# Fitting a nanobody to a charged loop on a DUF4376 protein

How does a binder grip a surface where opposite charges and greasy side chains sit close together? Charges need partners to repay the loss of water, while hydrocarbon needs snug cover. This site, an acid-rich loop with hydrophobic residues and nearby arginines, belongs to a DUF4376 domain-containing protein from Rhodospirillales.

Target sequence: MPTITKIAKLTSPLRQIRFEAERRITKGIFVNGSPFRCDEVSSQRVGEIVQAFADELIDEDGVRFATAAGVLMTLTSEAQARLIFDAMRHYRQACLAVSAQLQTDPPTVISDDAHWPVPESVTV

Starting nanobody: EVQLVESGGGLVQPGGSLRLSCAASDYTFDIGIMGWYRQAPGKGREFVAAIFRRGRTKYADSVKGRFTISRDNSKNTVYLQMNSLRAEDTAVYYCAARDFDNPSPTYWGQGTQVTVSS

Co-folded model of the target and the binder:
Amino acid sequence: MPTITKIAKLTSPLRQIRFEAERRITKGIFVNGSPFRCDEVSSQRVGEIVQAFADELIDEDGVRFATAAGVLMTLTSEAQARLIFDAMRHYRQACLAVSAQLQTDPPTVISDDAHWPVPESVTV
Amino acid sequence: EVQLVESGGGLVQPGGSLRLSCAASDYTFDIGIMGWYRQAPGKGREFVAAIFRRGRTKYADSVKGRFTISRDNSKNTVYLQMNSLRAEDTAVYYCAARDFDNPSPTYWGQGTQVTVSS
Repeated sequence: MPTITKIAKLTSPLRQIRFEAERRITKGIFVNGSPFRCDEVSSQRVGEIVQAFADELIDEDGVRFATAAGVLMTLTSEAQARLIFDAMRHYRQACLAVSAQLQTDPPTVISDDAHWPVPESVTV
Repeated sequence: EVQLVESGGGLVQPGGSLRLSCAASDYTFDIGIMGWYRQAPGKGREFVAAIFRRGRTKYADSVKGRFTISRDNSKNTVYLQMNSLRAEDTAVYYCAARDFDNPSPTYWGQGTQVTVSS
């Protein structure tokens, strides 16, 4: 079986760019200083919380969720949930936009932070 | 694990009333919100009413003023009093419960048929 080094040499620059975007999206943003993943599952979960607040289906006790580091938080308003959701969406969209642009003219060092958006920080 | 058991469905004439009951079987689970959804043939499941842990209620616009949700904590039971029933209320009614960790229902009953017909 090929080694990890041999597999990396066979990967096209386009696949490397898409992988780097997904890696950054998964690493995510910061919520109250804790890393918060922006992958598809995490985005769907927060979107469901926003919708439940909008439908008035969450009471004053709120809803509990966890950051990537396992830090538990309770959201008690639609505004809190929307603040997180909007930041997640903006960061994900920014990473995907950079991915699309770099794929048209791949750089030598794909992982250079200068190519990629800076993660947002949200305080709730 | 929570089990939800509905009862009280049946056939009723327009303008009539029914009272649905939903008993929850597991008192150790942190159930914050119980409610009712309904599904008419060929349609998606729609929200009807909810009662929150502290007694607040929420109703779909189509049932406001006609339906009343209530809770008997001593029996771990939620009720839906349905008055002034109309043909368009015909559906399978599902009891649903949501814990504190989820924004949407994760526990569902088997459903009880309500038919409003002349």

All structures and binding outcomes here are computed, and none is measured. Numbering runs sequentially along each chain, without an antibody scheme. Replacements are always in the binder, and each round is compared with the parent sequence, the best design so far.

## Round 1: Ile33Val/Arg56Lys

Problem: The starting nanobody has no reliable modelled placement on the target. What happens when Ile33 in CDR1 and Arg56 in CDR2 become smaller relatives?

Solution: Predicted affinity rises sharply, and this becomes the parent sequence. Val33 grazes target Leu57, while Lys56 holds no lasting contact. Reduced bulk may let the loops settle, but neither replacement can be credited alone.

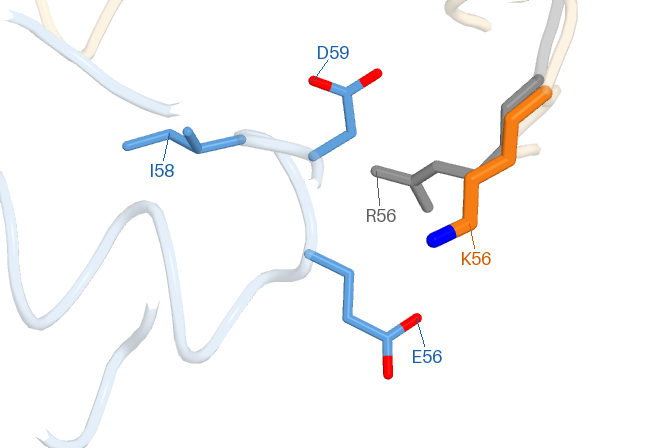
Arg56Lys near target Glu56, Ile58 and Asp59, with the old side chain gray, the new one orange and target residues blue. These views use one predicted model apiece and draw its polar contacts as dashes; the text counts only contacts that most of the models share.

## Round 2: Lys56Arg/Asn102Asp

Problem: Lys56 has no steady partner, and Asn102 in CDR3 brushes target Arg45 and Val63. How does arginine fare alongside a new negative charge?

Solution: The predicted loss is large, and no dependable pose remains. Aspartate could in principle pair with target Arg45, but it may be costly to desolvate beside Val63. Arg56 could also contribute.

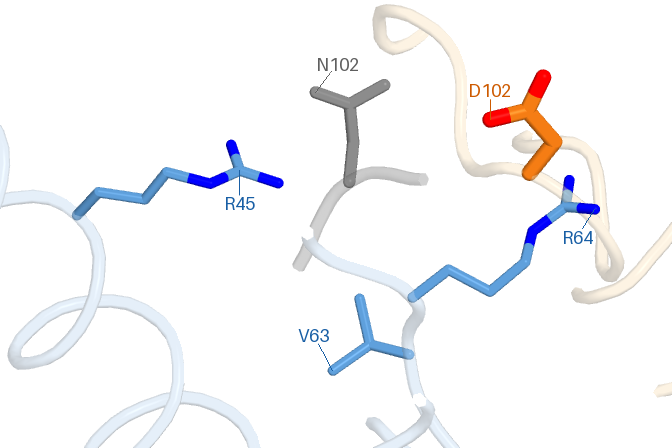
Asn102Asp, laid onto the parent's pose, near target Arg45, Val63 and Arg64.

## Round 3: Met34Tyr/Lys56Arg

Problem: Neither Met34 in CDR1 nor Lys56 touches the target consistently. Does enlarging both matter?

Solution: The pair is predicted to be very harmful, leaving the placement uncertain. Contacts do not explain this, though an indirect effect on loop shape is possible.

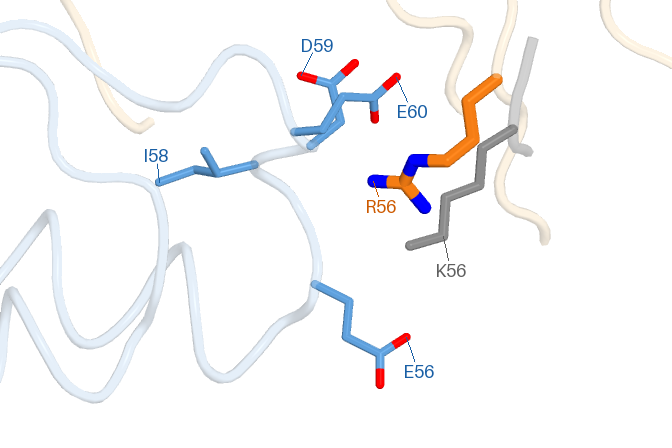
Lys56Arg near target Glu56, Ile58, Asp59 and Glu60.

## Round 4: Lys56Arg/Phe100Tyr

Problem: Phe100 in CDR3 rests against target Asp61 and forms a backbone-to-backbone hydrogen bond with target Arg64. What if its ring gains a hydroxyl while the unpartnered Lys56 becomes arginine?

Solution: This is a poorer predicted binder. Tyr100 keeps the same contacts, and Arg56 adds a hydrogen bond to the backbone of target Glu56. The contacts leave the loss unexplained: an extra bond does not guarantee a better design.

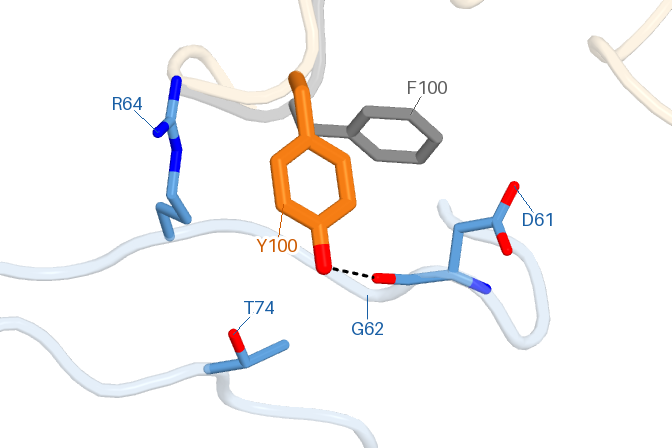
Phe100Tyr near target Asp61, Gly62, Arg64 and Thr74.

## Round 5: Phe52Met/Asp101Phe

Problem: Phe52 in CDR2 covers target Leu57, Ile58 and Asp59. Asp101 in CDR3 forms a salt bridge with target Arg64 and a backbone hydrogen bond to Arg45. What follows from removing one ring and adding another?

Solution: Predicted affinity falls. Met52 loses target Ile58, and Phe101 keeps the backbone bond but trades the salt bridge for packing on Arg64. Binder Arg98 gains a hydrogen bond to the target's Gly62 backbone, while binder Lys58 stops packing against Glu56. Reduced hydrophobic cover and the missing charge pair are both plausible causes.

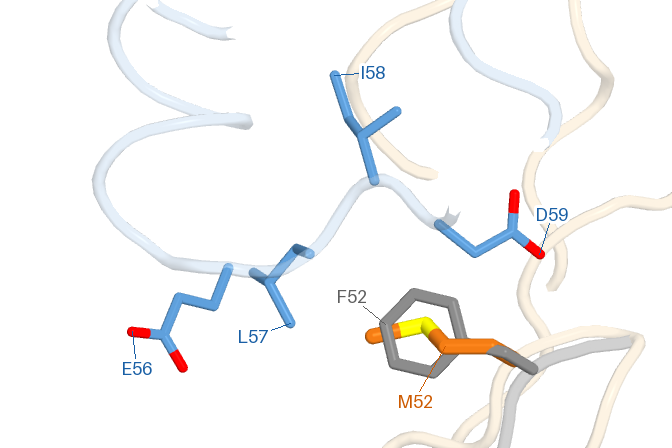
Phe52Met near target Glu56, Leu57, Ile58 and Asp59.

## Round 6: Arg98Lys/Asn102Ser

Problem: Arg98 in CDR3 lightly touches target Leu57, Ile58, Gly62 and Val63, and Asn102 skims Arg45 and Val63. What does shortening both do?

Solution: A large predicted loss follows, with no trustworthy pose. Lysine preserves the charge, so arginine's flat, hydrogen-bonding tip may matter, although Ser102 is also a suspect.

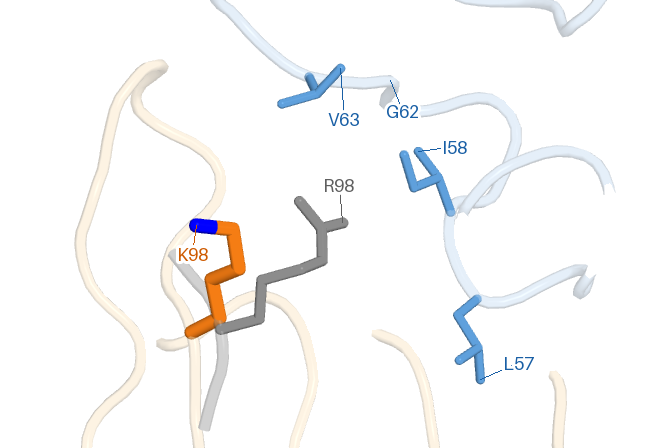
Arg98Lys, laid onto the parent's pose, near target Leu57, Ile58, Gly62 and Val63.

## Round 7: Arg53Lys/Arg98Pro

Problem: Arg53 in CDR2 just reaches target Asp61, and Arg98 grazes the Leu57 to Val63 stretch. How do lysine and proline serve here?

Solution: They are predicted to be very harmful, and the model cannot place the binder reliably. Proline removes a long side chain and constrains the backbone, possibly reshaping CDR3. The share of Lys53 is unknown.

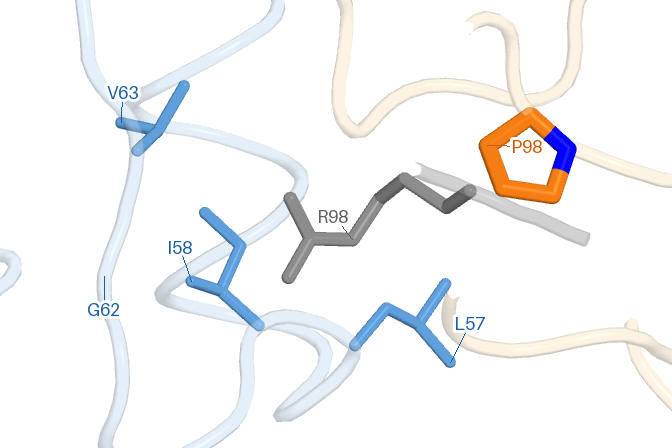
Arg98Pro near target Leu57, Ile58, Gly62 and Val63.

## Round 8: Val33Leu/Asn102Ser

Problem: Val33 has slight contact with target Leu57, as Asn102 does with Arg45 and Val63. What if the first grows and the second shrinks?

Solution: The result is a predicted loss. Leu33 still only grazes target Leu57, so its bulk seems to buy nothing, and Ser102 retains Val63 but loses Arg45. A pose survives with serine, which points toward Lys98 as a contributor in round 6.

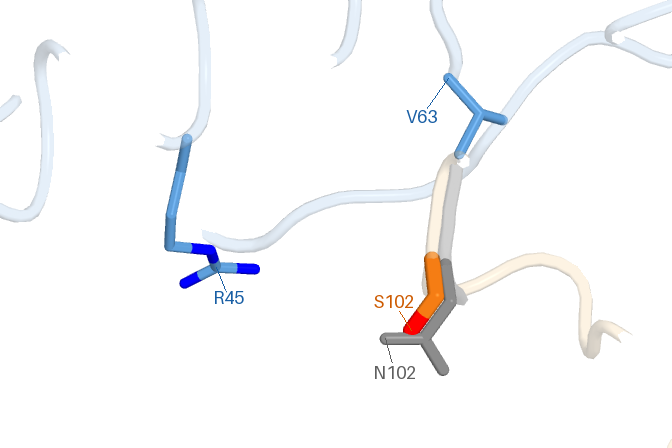
Asn102Ser near target Arg45 and Val63.

## Round 9: Arg54Gln/Asp101Ala

Problem: Arg54 in CDR2 packs and forms salt bridges with target Glu60 and Asp61, while Asp101 pairs with Arg64. What happens when both become neutral?

Solution: Predicted affinity drops steeply, and the pose becomes uncertain. Neither glutamine nor alanine can form a salt bridge, so lost charge pairing is the likely reason.

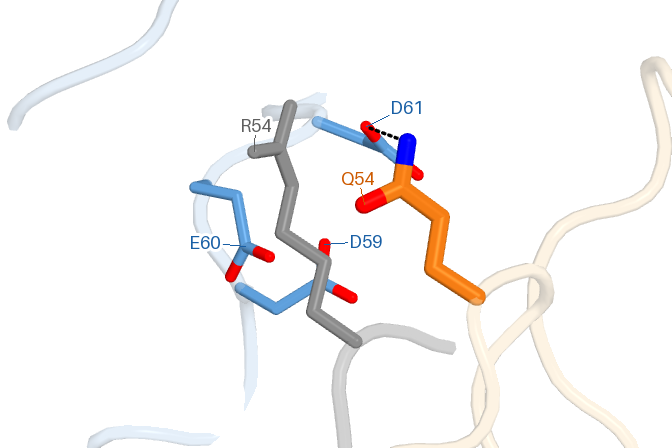
Arg54Gln near target Asp59, Glu60 and Asp61.

## Round 10: Val33Tyr/Asn102Leu

Problem: Val33 sits at the edge of target Leu57, and Asn102 beside Arg45 and Val63. How do larger, greasier side chains fare?

Solution: This is a much poorer predicted binder, without a settled placement. Tyrosine may crowd position 33, or leucine may suit the charged neighborhood of target Arg45 poorly.

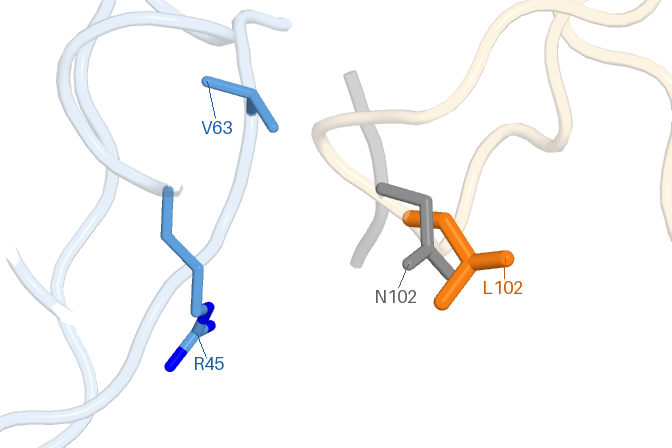
Asn102Leu near target Arg45 and Val63.

## Round 11: Lys58Leu/Asp101Glu

Problem: Lys58 in CDR2 lies against target Glu56 and forms a salt bridge with it, and Asp101 pairs with Arg64. What if one charge disappears and the other reaches farther?

Solution: The predicted loss is severe, and no convincing pose emerges. Leucine cannot compensate the charge of target Glu56, and the longer glutamate may misalign with Arg64. Either could be responsible.

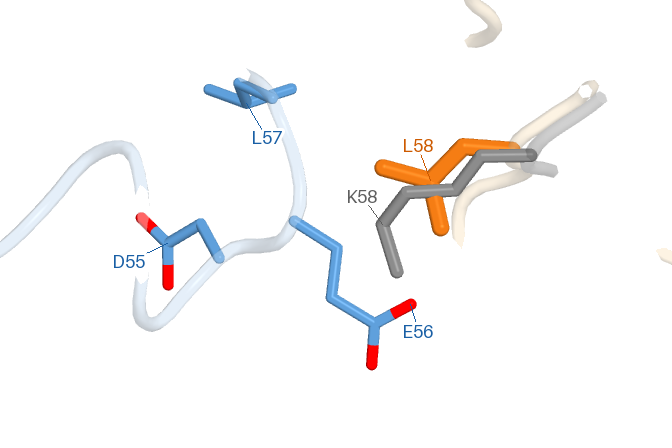
Lys58Leu near target Asp55, Glu56 and Leu57.

## Round 12: Phe29Ser/Phe100Tyr

Problem: Phe29 in CDR1 makes no stable target contact, while Phe100 meets target Asp61 and the Arg64 backbone. What do serine and tyrosine bring?

Solution: The pair is predicted to be harmless but no real help, so the parent sequence stays. Ser29 remains unengaged. Tyr100 keeps the old contacts, adds a hydrogen bond to target Asp61 and packs against Arg64. Either ring appears acceptable here.

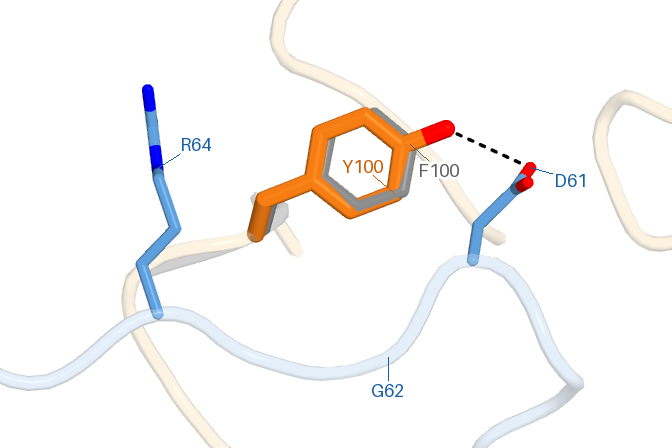
Phe100Tyr near target Asp61, Gly62 and Arg64.

## Round 13: Arg54Thr/Phe100Tyr

Problem: Arg54 pairs with target Glu60 and Asp61, and Phe100 also leans on Asp61. What comes of combining threonine with tyrosine?

Solution: Predicted affinity falls far, and the placement is unresolved. Since Tyr100 is tolerated in round 12, suspicion rests on Thr54, which has neither the reach nor the charge to engage those acids.

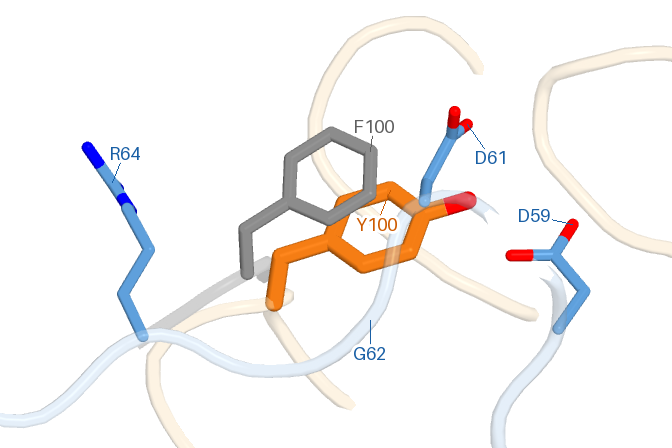
Phe100Tyr near target Asp59, Asp61, Gly62 and Arg64.

## Round 14: Arg98Tyr/Phe100Arg

Problem: Arg98 skims target Leu57, Ile58, Gly62 and Val63, and Phe100 lies by Asp61 and Arg64. What if charge and ring trade places?

Solution: The exchange is predicted to be very harmful, with no reliable pose. Arg100 could be repelled by target Arg64. Every variant lacking Arg98 also fares badly, though always with a second replacement present.

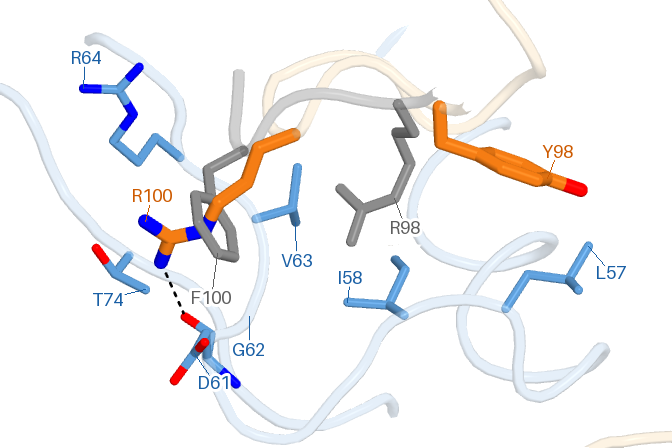
Arg98Tyr/Phe100Arg near target Leu57, Ile58, Asp61, Gly62, Val63, Arg64 and Thr74.

## Round 15: Val33Ala/Met34Tyr

Problem: Val33 brushes target Leu57, and Met34 has no steady contact. What happens when one shrinks and its neighbor becomes aromatic?

Solution: This is a large predicted gain, and both replacements enter the parent sequence. Neither new residue touches the target steadily, but binder Arg98 now packs against target Ile58. Alanine may free room for that contact. Tyr34 also appears in the loss of round 3, so its effect is unclear and may depend on its neighbors.

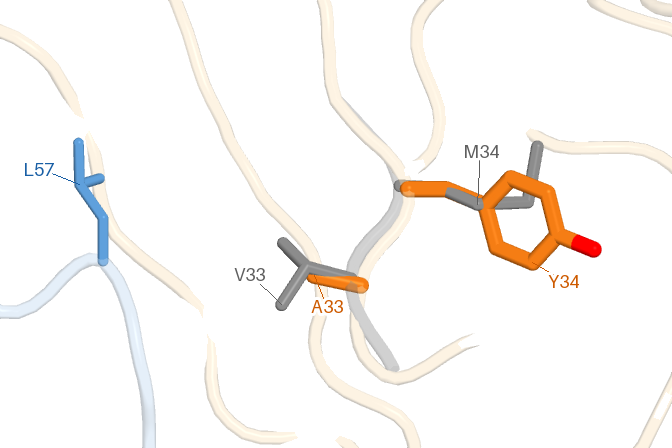
Val33Ala/Met34Tyr near target Leu57.

## Round 16: Gly32Asp/Lys56Arg

Problem: Gly32 in CDR1 and Lys56 both lack lasting contacts. What do an acid and an arginine do beside the target's acidic loop?

Solution: Predicted affinity is essentially unchanged, and the parent sequence stays. Asp32 hydrogen-bonds to the backbone of target Asp59 but sits near the like charges of Asp59 and Asp61. Arg56 bonds to the target's Glu56 backbone and forms a salt bridge with Asp59. Attraction and repulsion may cancel.

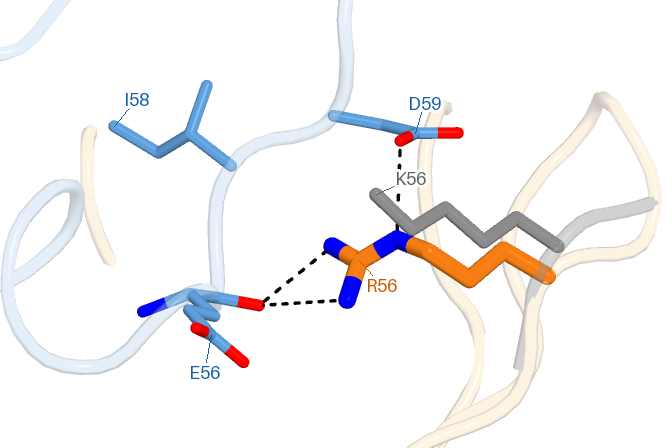
Lys56Arg near target Glu56, Ile58 and Asp59.

## What this target wants

The best design comes from round 15 and carries Ile33Ala/Met34Tyr/Arg56Lys relative to the start. It is a far better predicted binder, with moderate confidence in its modelled interface.

Final sequence: EVQLVESGGGLVQPGGSLRLSCAASDYTFDIGAYGWYRQAPGKGREFVAAIFRRGKTKYADSVKGRFTISRDNSKNTVYLQMNSLRAEDTAVYYCAARDFDNPSPTYWGQGTQVTVSS

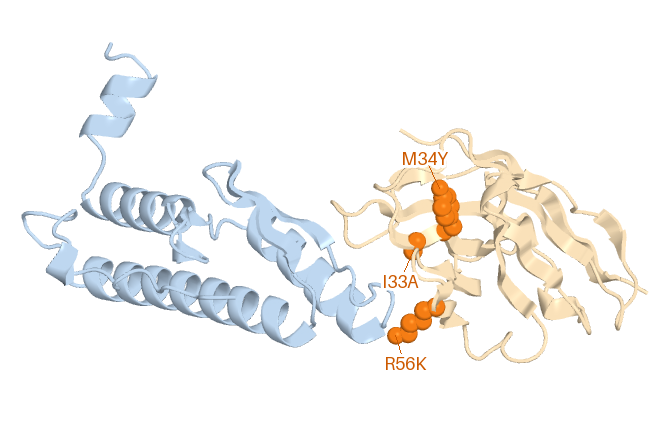
The final complex, with the target pale blue, the binder pale orange and side chains that differ from the start as orange spheres.

The predictions favor matched charges around a hydrophobic center. Binder Arg54 and Lys58 supply long, positive side chains for target Asp61 and Glu56, while binder Asp30 and Asp101 pair with target Arg64. Aromatic Phe47, in the framework, and Phe52 cover target Leu57, and Phe52 and Arg98 meet Ile58. Position 100 suits a ring against target Asp61, with its backbone bonded to Arg64. Binder Pro103 rests on target Glu48 and Ile49.

The predictions also favor a small residue at binder position 33, best as alanine beside Tyr34, and keeping Lys56 and Asn102. They disfavor bulk at 33, neutralizing the salt bridges and replacing Arg98. Because replacements come in pairs, each single-position preference remains an inference.